# Mutating a minibinder against a bacterial cyclophilin-like domain

The target is a bacterial cyclophilin-like domain-containing protein.

Target sequence: MKRPSLPLLLLLLLLSGTGACENDSSEPANLPTMSTRLRIRIGSDTFTATLFDNPSSAAFVARLPLTVAMSELNSNEKYYDFATGLPTNATNPGTIQAGDLMLYGSETLVLFYKSVATSYRYTRLGRIDNPARLAAALGAGSVTVTFEL

Starting binder: NEADLASMTPAEKLARARRLQAEIRRRGGRGTGELKAELRATLGSDDASKMSMSQYDRSRELAYSIDQ

Backbone model:
């Protein structure tokens, strides 16, 4: 029967490296540490959103502070077209949740305030943490929205 | 006309929106501000819960392309 000599080599490494557990890599500095927090002001209401950690949300942050008139669509979303696009990574979310902040194509910022199934592809930017008052704050029709850190 | 929009079905609103888009495109962007405002008002008067998925998809396509 073959006896692997590998255990002897591993034992020697373990003996010579009693601090082998001390050569563990310091990995935390290579990872994104946290998502960016965003404030969304609508009239007298303020919402906190969490931005996803991706190149599109980072480019969106570079546009802040942003105060824009957003247009109503279909009683479930407000939208605004940037003059200059953002980076994209469009995917089909299947179901949109109230409070989702999305990019359609490279130029259309979309804030959803109702949940809806979709076949469309969006780049995810972030989500409002507590969307319960969002629909009431947005109201009917066009609305001014401020995005800021 | 706000009263006229309130009486329209989703299909009628989409037909109106397509006519407005065609006119905006025919003018090549010149003098289209009022047409774009009418198009946004038409699309903004609807409710996704009262639309088929096909109507909803068409309304988003029209809205997302107004300034393109």

All structures and effects described here are unverified computational predictions, not measurements.

## 1. Y56I

Following Y56I, the binder is predicted to bind more tightly, so this becomes the best design so far. In helix 4, its tyrosine lies against target N74, N76 and V116 and hydrogen-bonds to N76, whereas isoleucine only grazes N74. The benefit may be indirect: binder R60 gains a salt bridge to target E77, and binder A48 replaces M51 against target N74.

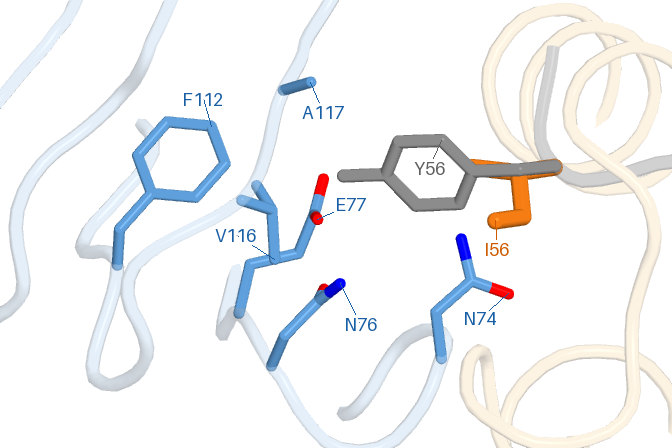
Y56I near target N74, N76 and V116, with the old side chain gray, the new one orange and target residues blue. Here and below, any dashes link polar atoms that lie close in one sampled model; the text goes by what most predictions agree on, which may be fewer bonds.

## 2. L43V and A63W

Judged against the best design so far, L43V with A63W greatly diminishes predicted binding, leaving no reliable complex. Binder L43, in helix 3, only skims target E72, L73 and N74, while A63, in helix 4, nestles against target L73 and Y79. Tryptophan may be too bulky there, though either mutation could be responsible.

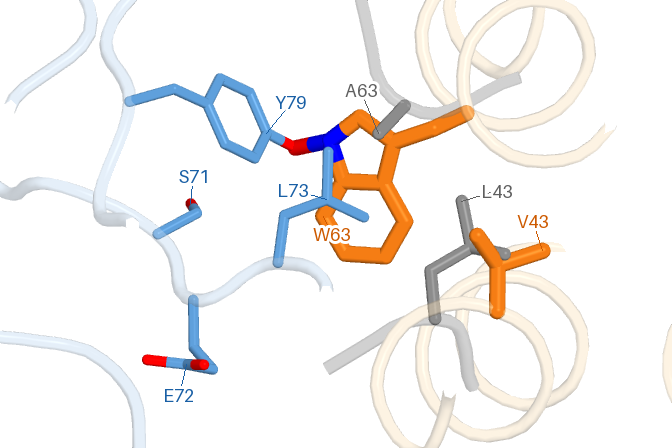
L43V and A63W beside target E72, L73 and Y79.

## 3. G44S, R60M and A63I

With G44S, R60M and A63I in place, predicted binding falls sharply and the binding mode becomes uncertain. Methionine cannot reproduce the binder arginine's salt bridge to target E77 and is a poor substitute in its hydrogen bond to T118. The other mutations add bulk near target E72, L73 and Y79, so crowding may contribute.

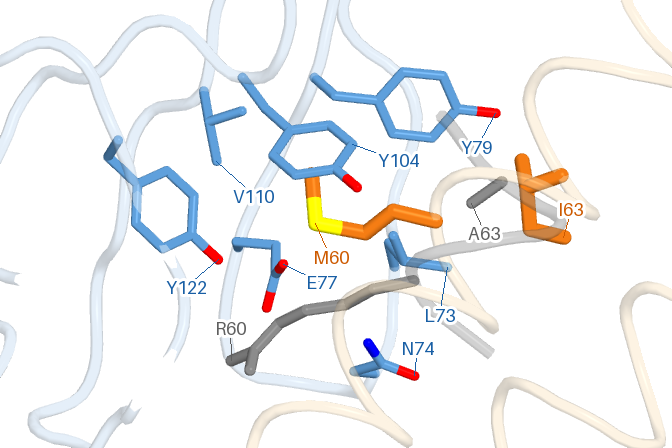
R60M and A63I near target L73, E77 and Y79.

## 4. I56K, S59N and R60V

The model says I56K, S59N and R60V together probably impair binding. Binder K56 and N59 both hydrogen-bond to target N74, but V60 keeps only the arginine's contact with target Y120, losing L73, E77 and T118. The binder loop also loses backbone bonds to target N74 and S75. These losses seem to outweigh a new salt bridge from binder R40 to target D81.

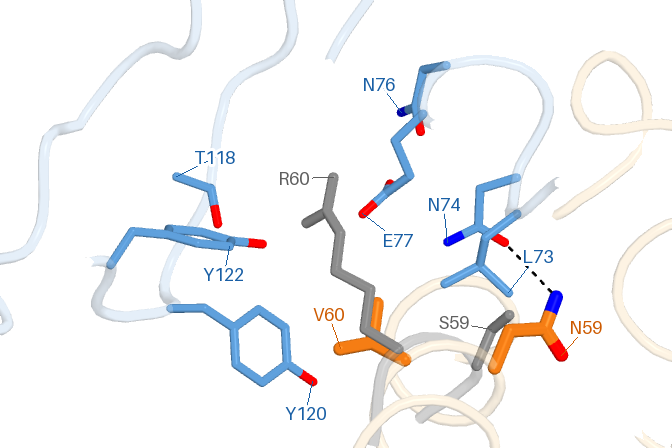
R60V and S59N near target N74, E77, T118 and Y120.

## 5. Q21R

Following Q21R, the binder is expected to bind far less tightly, with no dependable docking arrangement. Binder Q21 sits in helix 2 and has no consistent contact with the target, so the contacts do not explain this result.

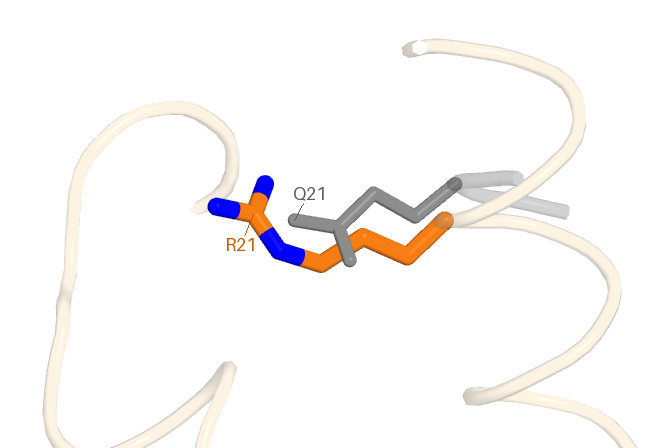
Q21R overlaid on the earlier design's pose, with no target residue close enough to draw.

## 6. D46F, A63P and Y64Q

Against the best design so far, D46F, A63P and Y64Q confer much weaker predicted binding, and the model cannot settle on a complex. Glutamine removes the binder ring that covers target Y79, Y104, T108, V110 and Y122. Proline probably distorts helix 4, and phenylalanine alters the loop residue bonded to target S75. Any of these could matter.

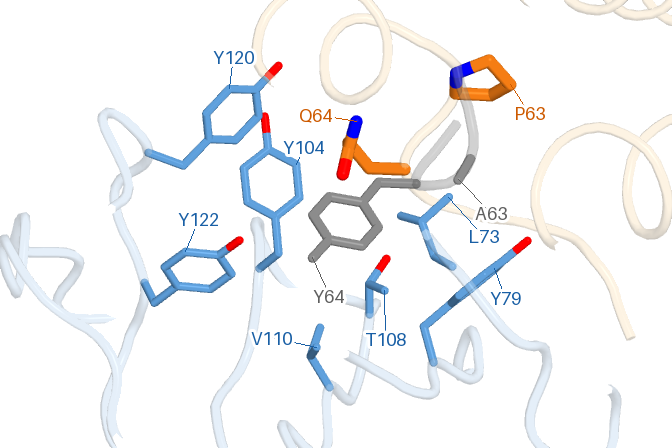
Y64Q and A63P overlaid on the earlier design's pose, near target L73, Y79, Y104 and Y122.

## 7. D46L and A48I

With D46L and A48I in place, predicted binding rises substantially, and both join Y56I in the best design so far. These binder loop residues retain their backbone bonding to target S75 and N74. L46 adds a backbone-to-backbone bond with S75 and leans on N74, while I48 reaches target N76 and V116.

Larger nonpolar side chains plausibly bury more surface and shield the backbone bonds from water. The credit belongs to the pair.

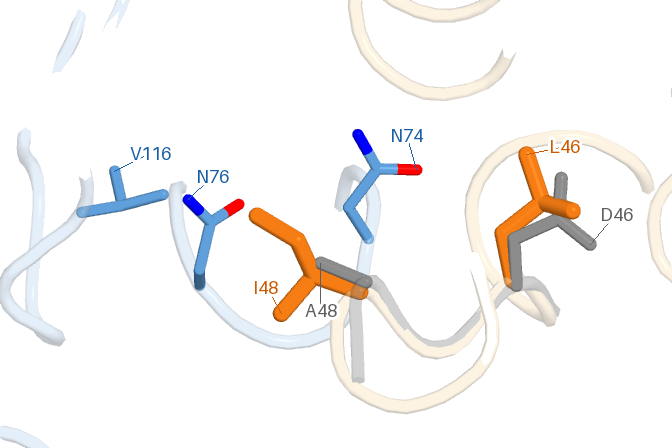
D46L and A48I beside target N74, N76 and V116.

## 8. Q21R, G44A and I56Y

In the model, Q21R, G44A and I56Y probably improve binding, and all three are carried forward. Binder A44 rests on target E72, which glycine hardly reaches, and alanine may also steady helix 3. The restored Y56 again contacts target N74 and V116 and hydrogen-bonds to N76.

Binder R21 still has no steady target contact. Q21R alone and tyrosine at 56 each fared worse earlier, so their effects appear to depend on the surrounding sequence.

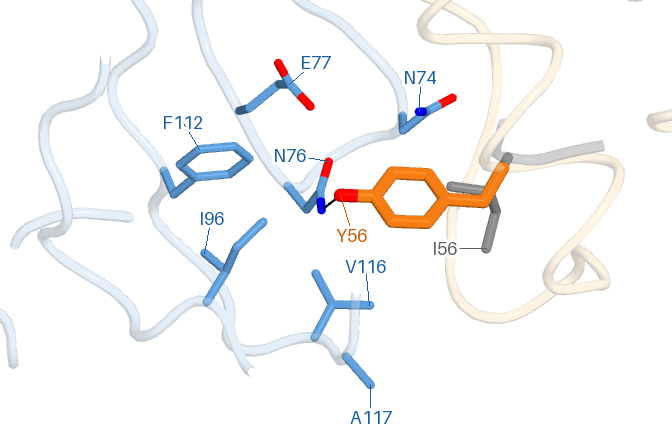
I56Y beside target N74, N76 and V116.

## 9. I48L, R60L and D67V

Following I48L, R60L and D67V, the binder is predicted to bind much less tightly. Binder L48 keeps the isoleucine's contacts, but L60 loses the arginine's hydrogen bonds to target T118 and Y122. V67 removes a like-charge pairing with target D81 but scarcely touches it. Binder L46 also loses its backbone-to-backbone bond with target S75. Losing arginine is a likely cause, though it is not isolated.

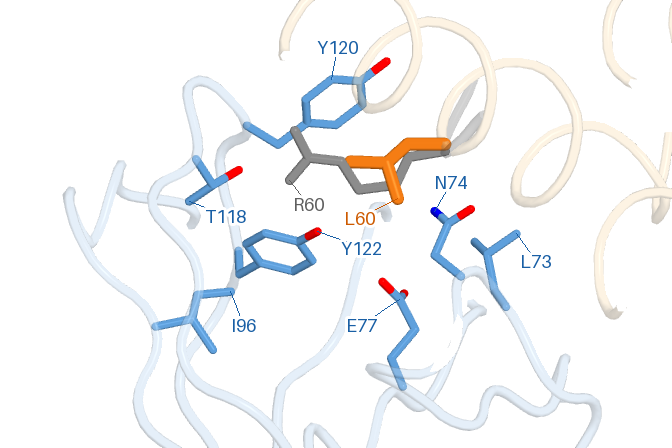
R60L near target T118, Y120 and Y122.

## 10. S59N

Relative to the best design so far, S59N sharply diminishes predicted binding and yields no trustworthy pose. Binder S59 hydrogen-bonds from helix 4 to target N74. Asparagine makes that bond in mutant 4, so the difficulty may be fitting its larger side chain into this version of the interface.

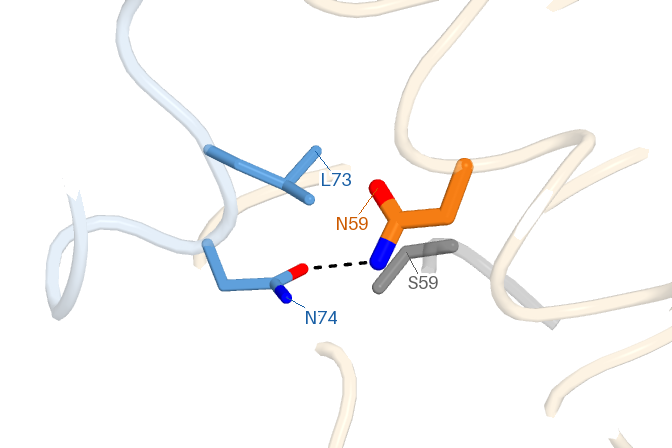
S59N beside target L73 and N74.

## 11. Y64F

With Y64F in place, predicted binding falls steeply, and the binder's placement becomes unclear. Binder Y64 lies among target Y104, T108, V110 and Y120 and hydrogen-bonds to E77 and Y122. Phenylalanine keeps the ring and removes only the hydroxyl, suggesting that this largely nonpolar site also needs a hydrogen-bonding partner.

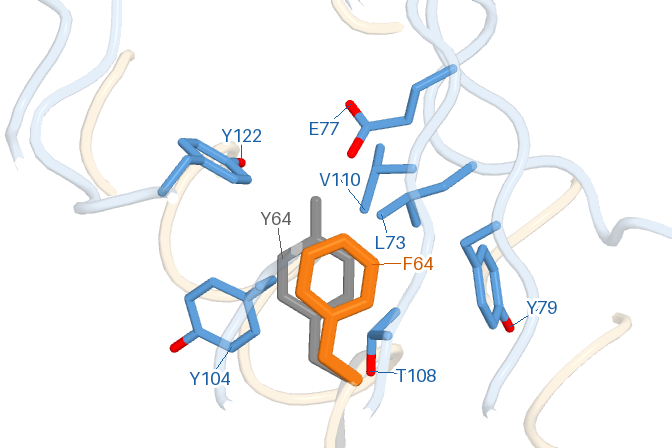
Y64F among target E77, Y104, V110 and Y122.

## 12. L43F

L43F probably impairs binding, according to the model. Phenylalanine keeps the leucine's contact with target L73 and adds a backbone bond to N74, but binder A63 loses touch with target Y79. The larger ring may nudge helix 4 out of position.

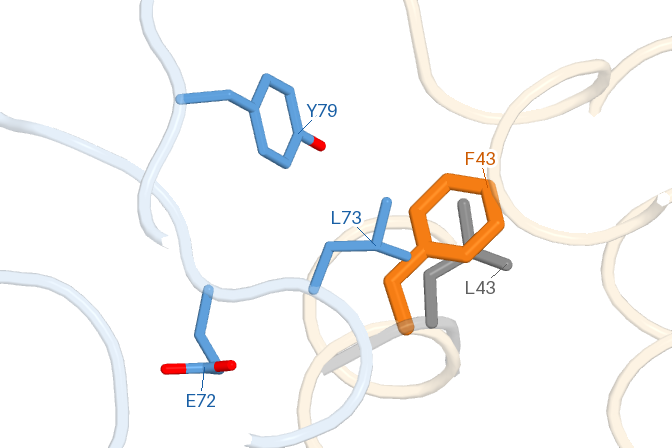
L43F near target E72, L73 and Y79.

## 13. R40T, M53N and Y56F

Following R40T, M53N and Y56F, the binder should bind far less tightly in the model, which finds no convincing complex. Binder R40 only brushes target S71 and Y79, as M53 does target A117. Y56F removes the hydroxyl available to target N76, but isoleucine also lacks it and fared well in mutant 1, so the cause is unclear.

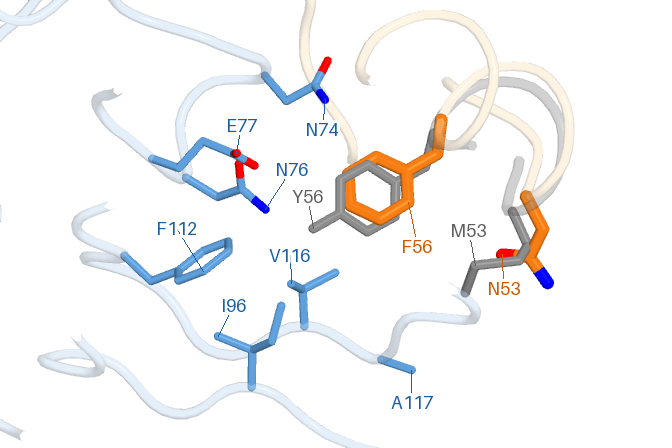
Y56F and M53N near target N76, V116 and A117.

## 14. D57V

Judged against the best design so far, D57V confers greatly diminished predicted binding, with no reliable pose. Binder D57 lies against target Y120 and shares a hydrogen bond with it involving the backbone. Valine lacks the carboxylate and branches close to the main chain, which could disturb that contact or helix 4 itself.

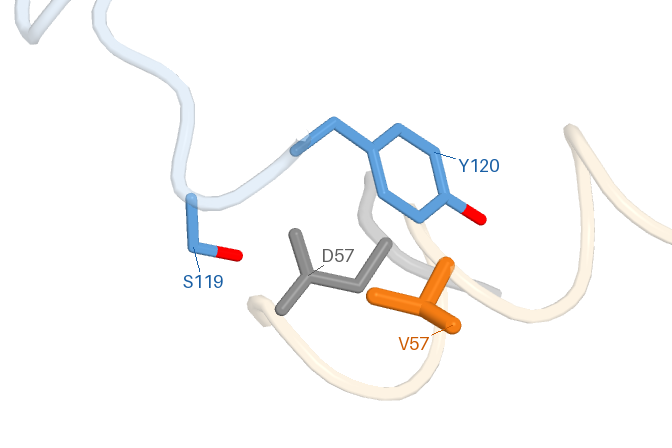
D57V beside target S119 and Y120.

## 15. Y64K

With Y64K in place, predicted binding drops heavily and docking becomes uncertain. Lysine could in principle pair with target E77, but its flexible, charged chain is probably a poor replacement for a flat ring against target Y104, V110 and Y122.

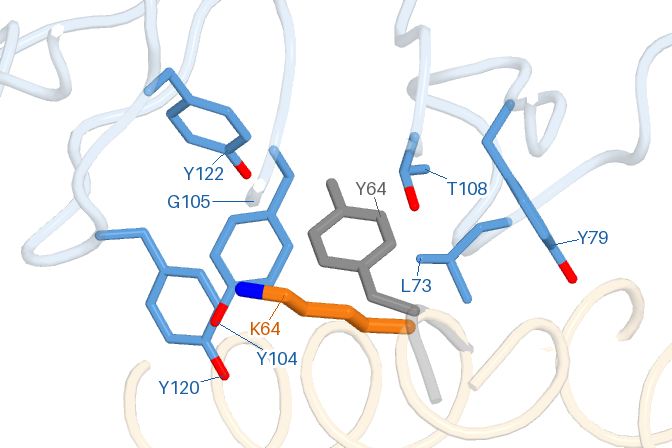
Y64K overlaid on the earlier design's pose, near target Y79, Y104 and Y122.

## 16. M51P, D57Q and A63S

M51P, D57Q and A63S probably impair binding severely, with no well-defined complex predicted. Proline constrains the binder loop where methionine touches target N74. Glutamine lengthens and neutralizes the residue against target Y120, and serine puts a polar group beside target L73 and Y79. Their effects cannot be separated.

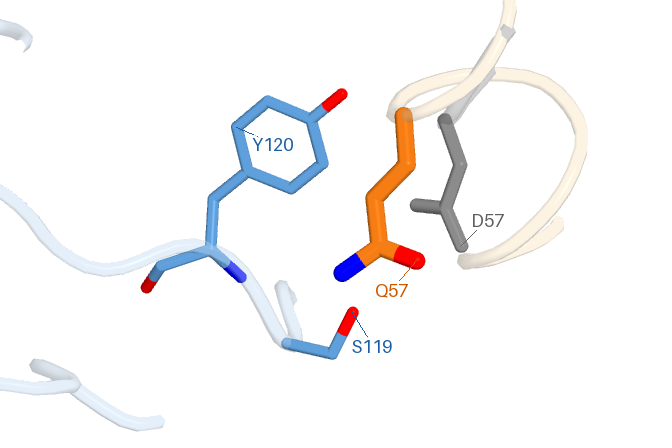
D57Q overlaid on the earlier design's pose, beside target S119 and Y120.

## 17. A44Y, Y56Q and Y64V

Following A44Y, Y56Q and Y64V, the binder is expected to bind much less tightly, without a credible pose. It gains bulk against target E72 and loses the rings facing target V116 and Y122. Since both single mutations of binder Y64 fare badly, valine there could be enough to explain this.

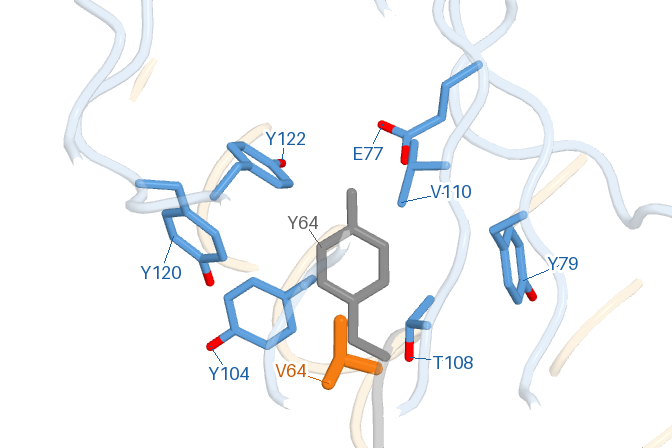
Y64V overlaid on the earlier design's pose, near target E77, Y104, V110 and Y122.

## 18. S59T

Compared with the best design so far, S59T greatly diminishes predicted binding and leaves the complex unresolved. Threonine retains a hydroxyl that could bond to target N74 but adds a methyl branch. Together with S59N, this suggests that the site has little spare room.

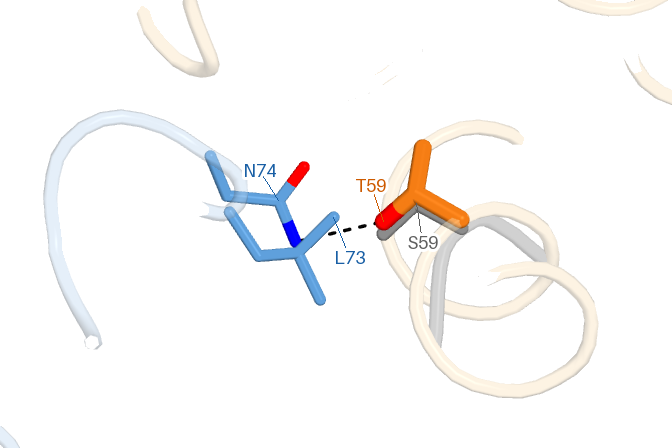
S59T beside target L73 and N74.

## 19. L46V and D47E

With L46V and D47E in place, predicted binding falls markedly, and no dependable pose emerges. Binder L46 covers target N74 and bonds through the backbone to S75, while D47 hardly touches either. The shorter valine may cover less surface or reshape the loop, though glutamate could contribute.

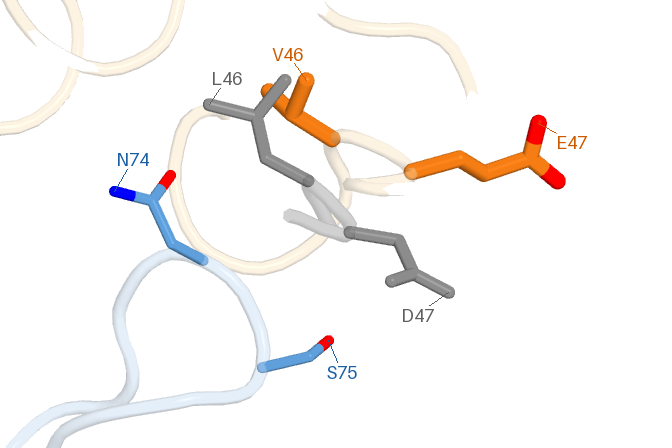
L46V and D47E beside target N74 and S75.

## The best design and what this target wants

Mutant 8 is the best overall, with a confidently modelled interface and far better predicted binding than the start. It carries Q21R, G44A, D46L and A48I, with Y56 restored.

Final binder: NEADLASMTPAEKLARARRLRAEIRRRGGRGTGELKAELRATLASLDISKMSMSQYDRSRELAYSIDQ

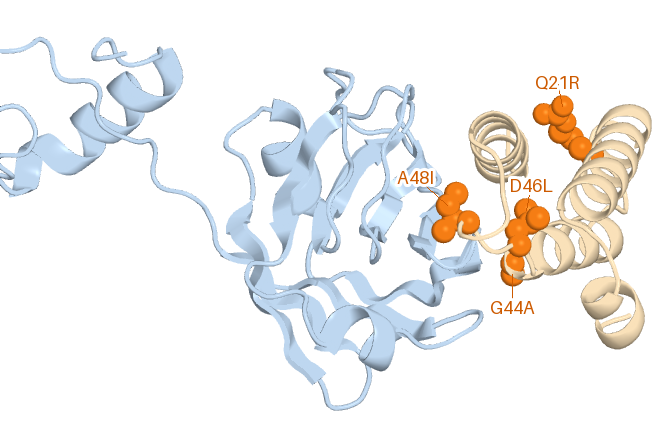
The final complex, with the target pale blue, the binder pale orange and side chains that differ from the start as orange spheres.

The predictions favor a binder loop that bonds to the backbone of target N74 and S75, with leucine at 46 and isoleucine at 48 covering target N74, N76 and V116. In helix 3, they favor binder L43 against target L73 and a small A44 against target E72.

In helix 4, single mutations support keeping binder Y64, with both ring and hydroxyl, at target E77 and Y122, a compact S59 at target N74, and D57 at target Y120. Evidence for binder R60, which bonds to target T118 and Y122, and for a small nonpolar A63 against target L73 and Y79 comes only from combined mutations. The preference at binder position 56 seems to depend on context.

The predictions argue against replacing binder Y64, stripping polar groups from 57 or 60, and adding bulk at 43, 59 or 63, even when the swap looks conservative.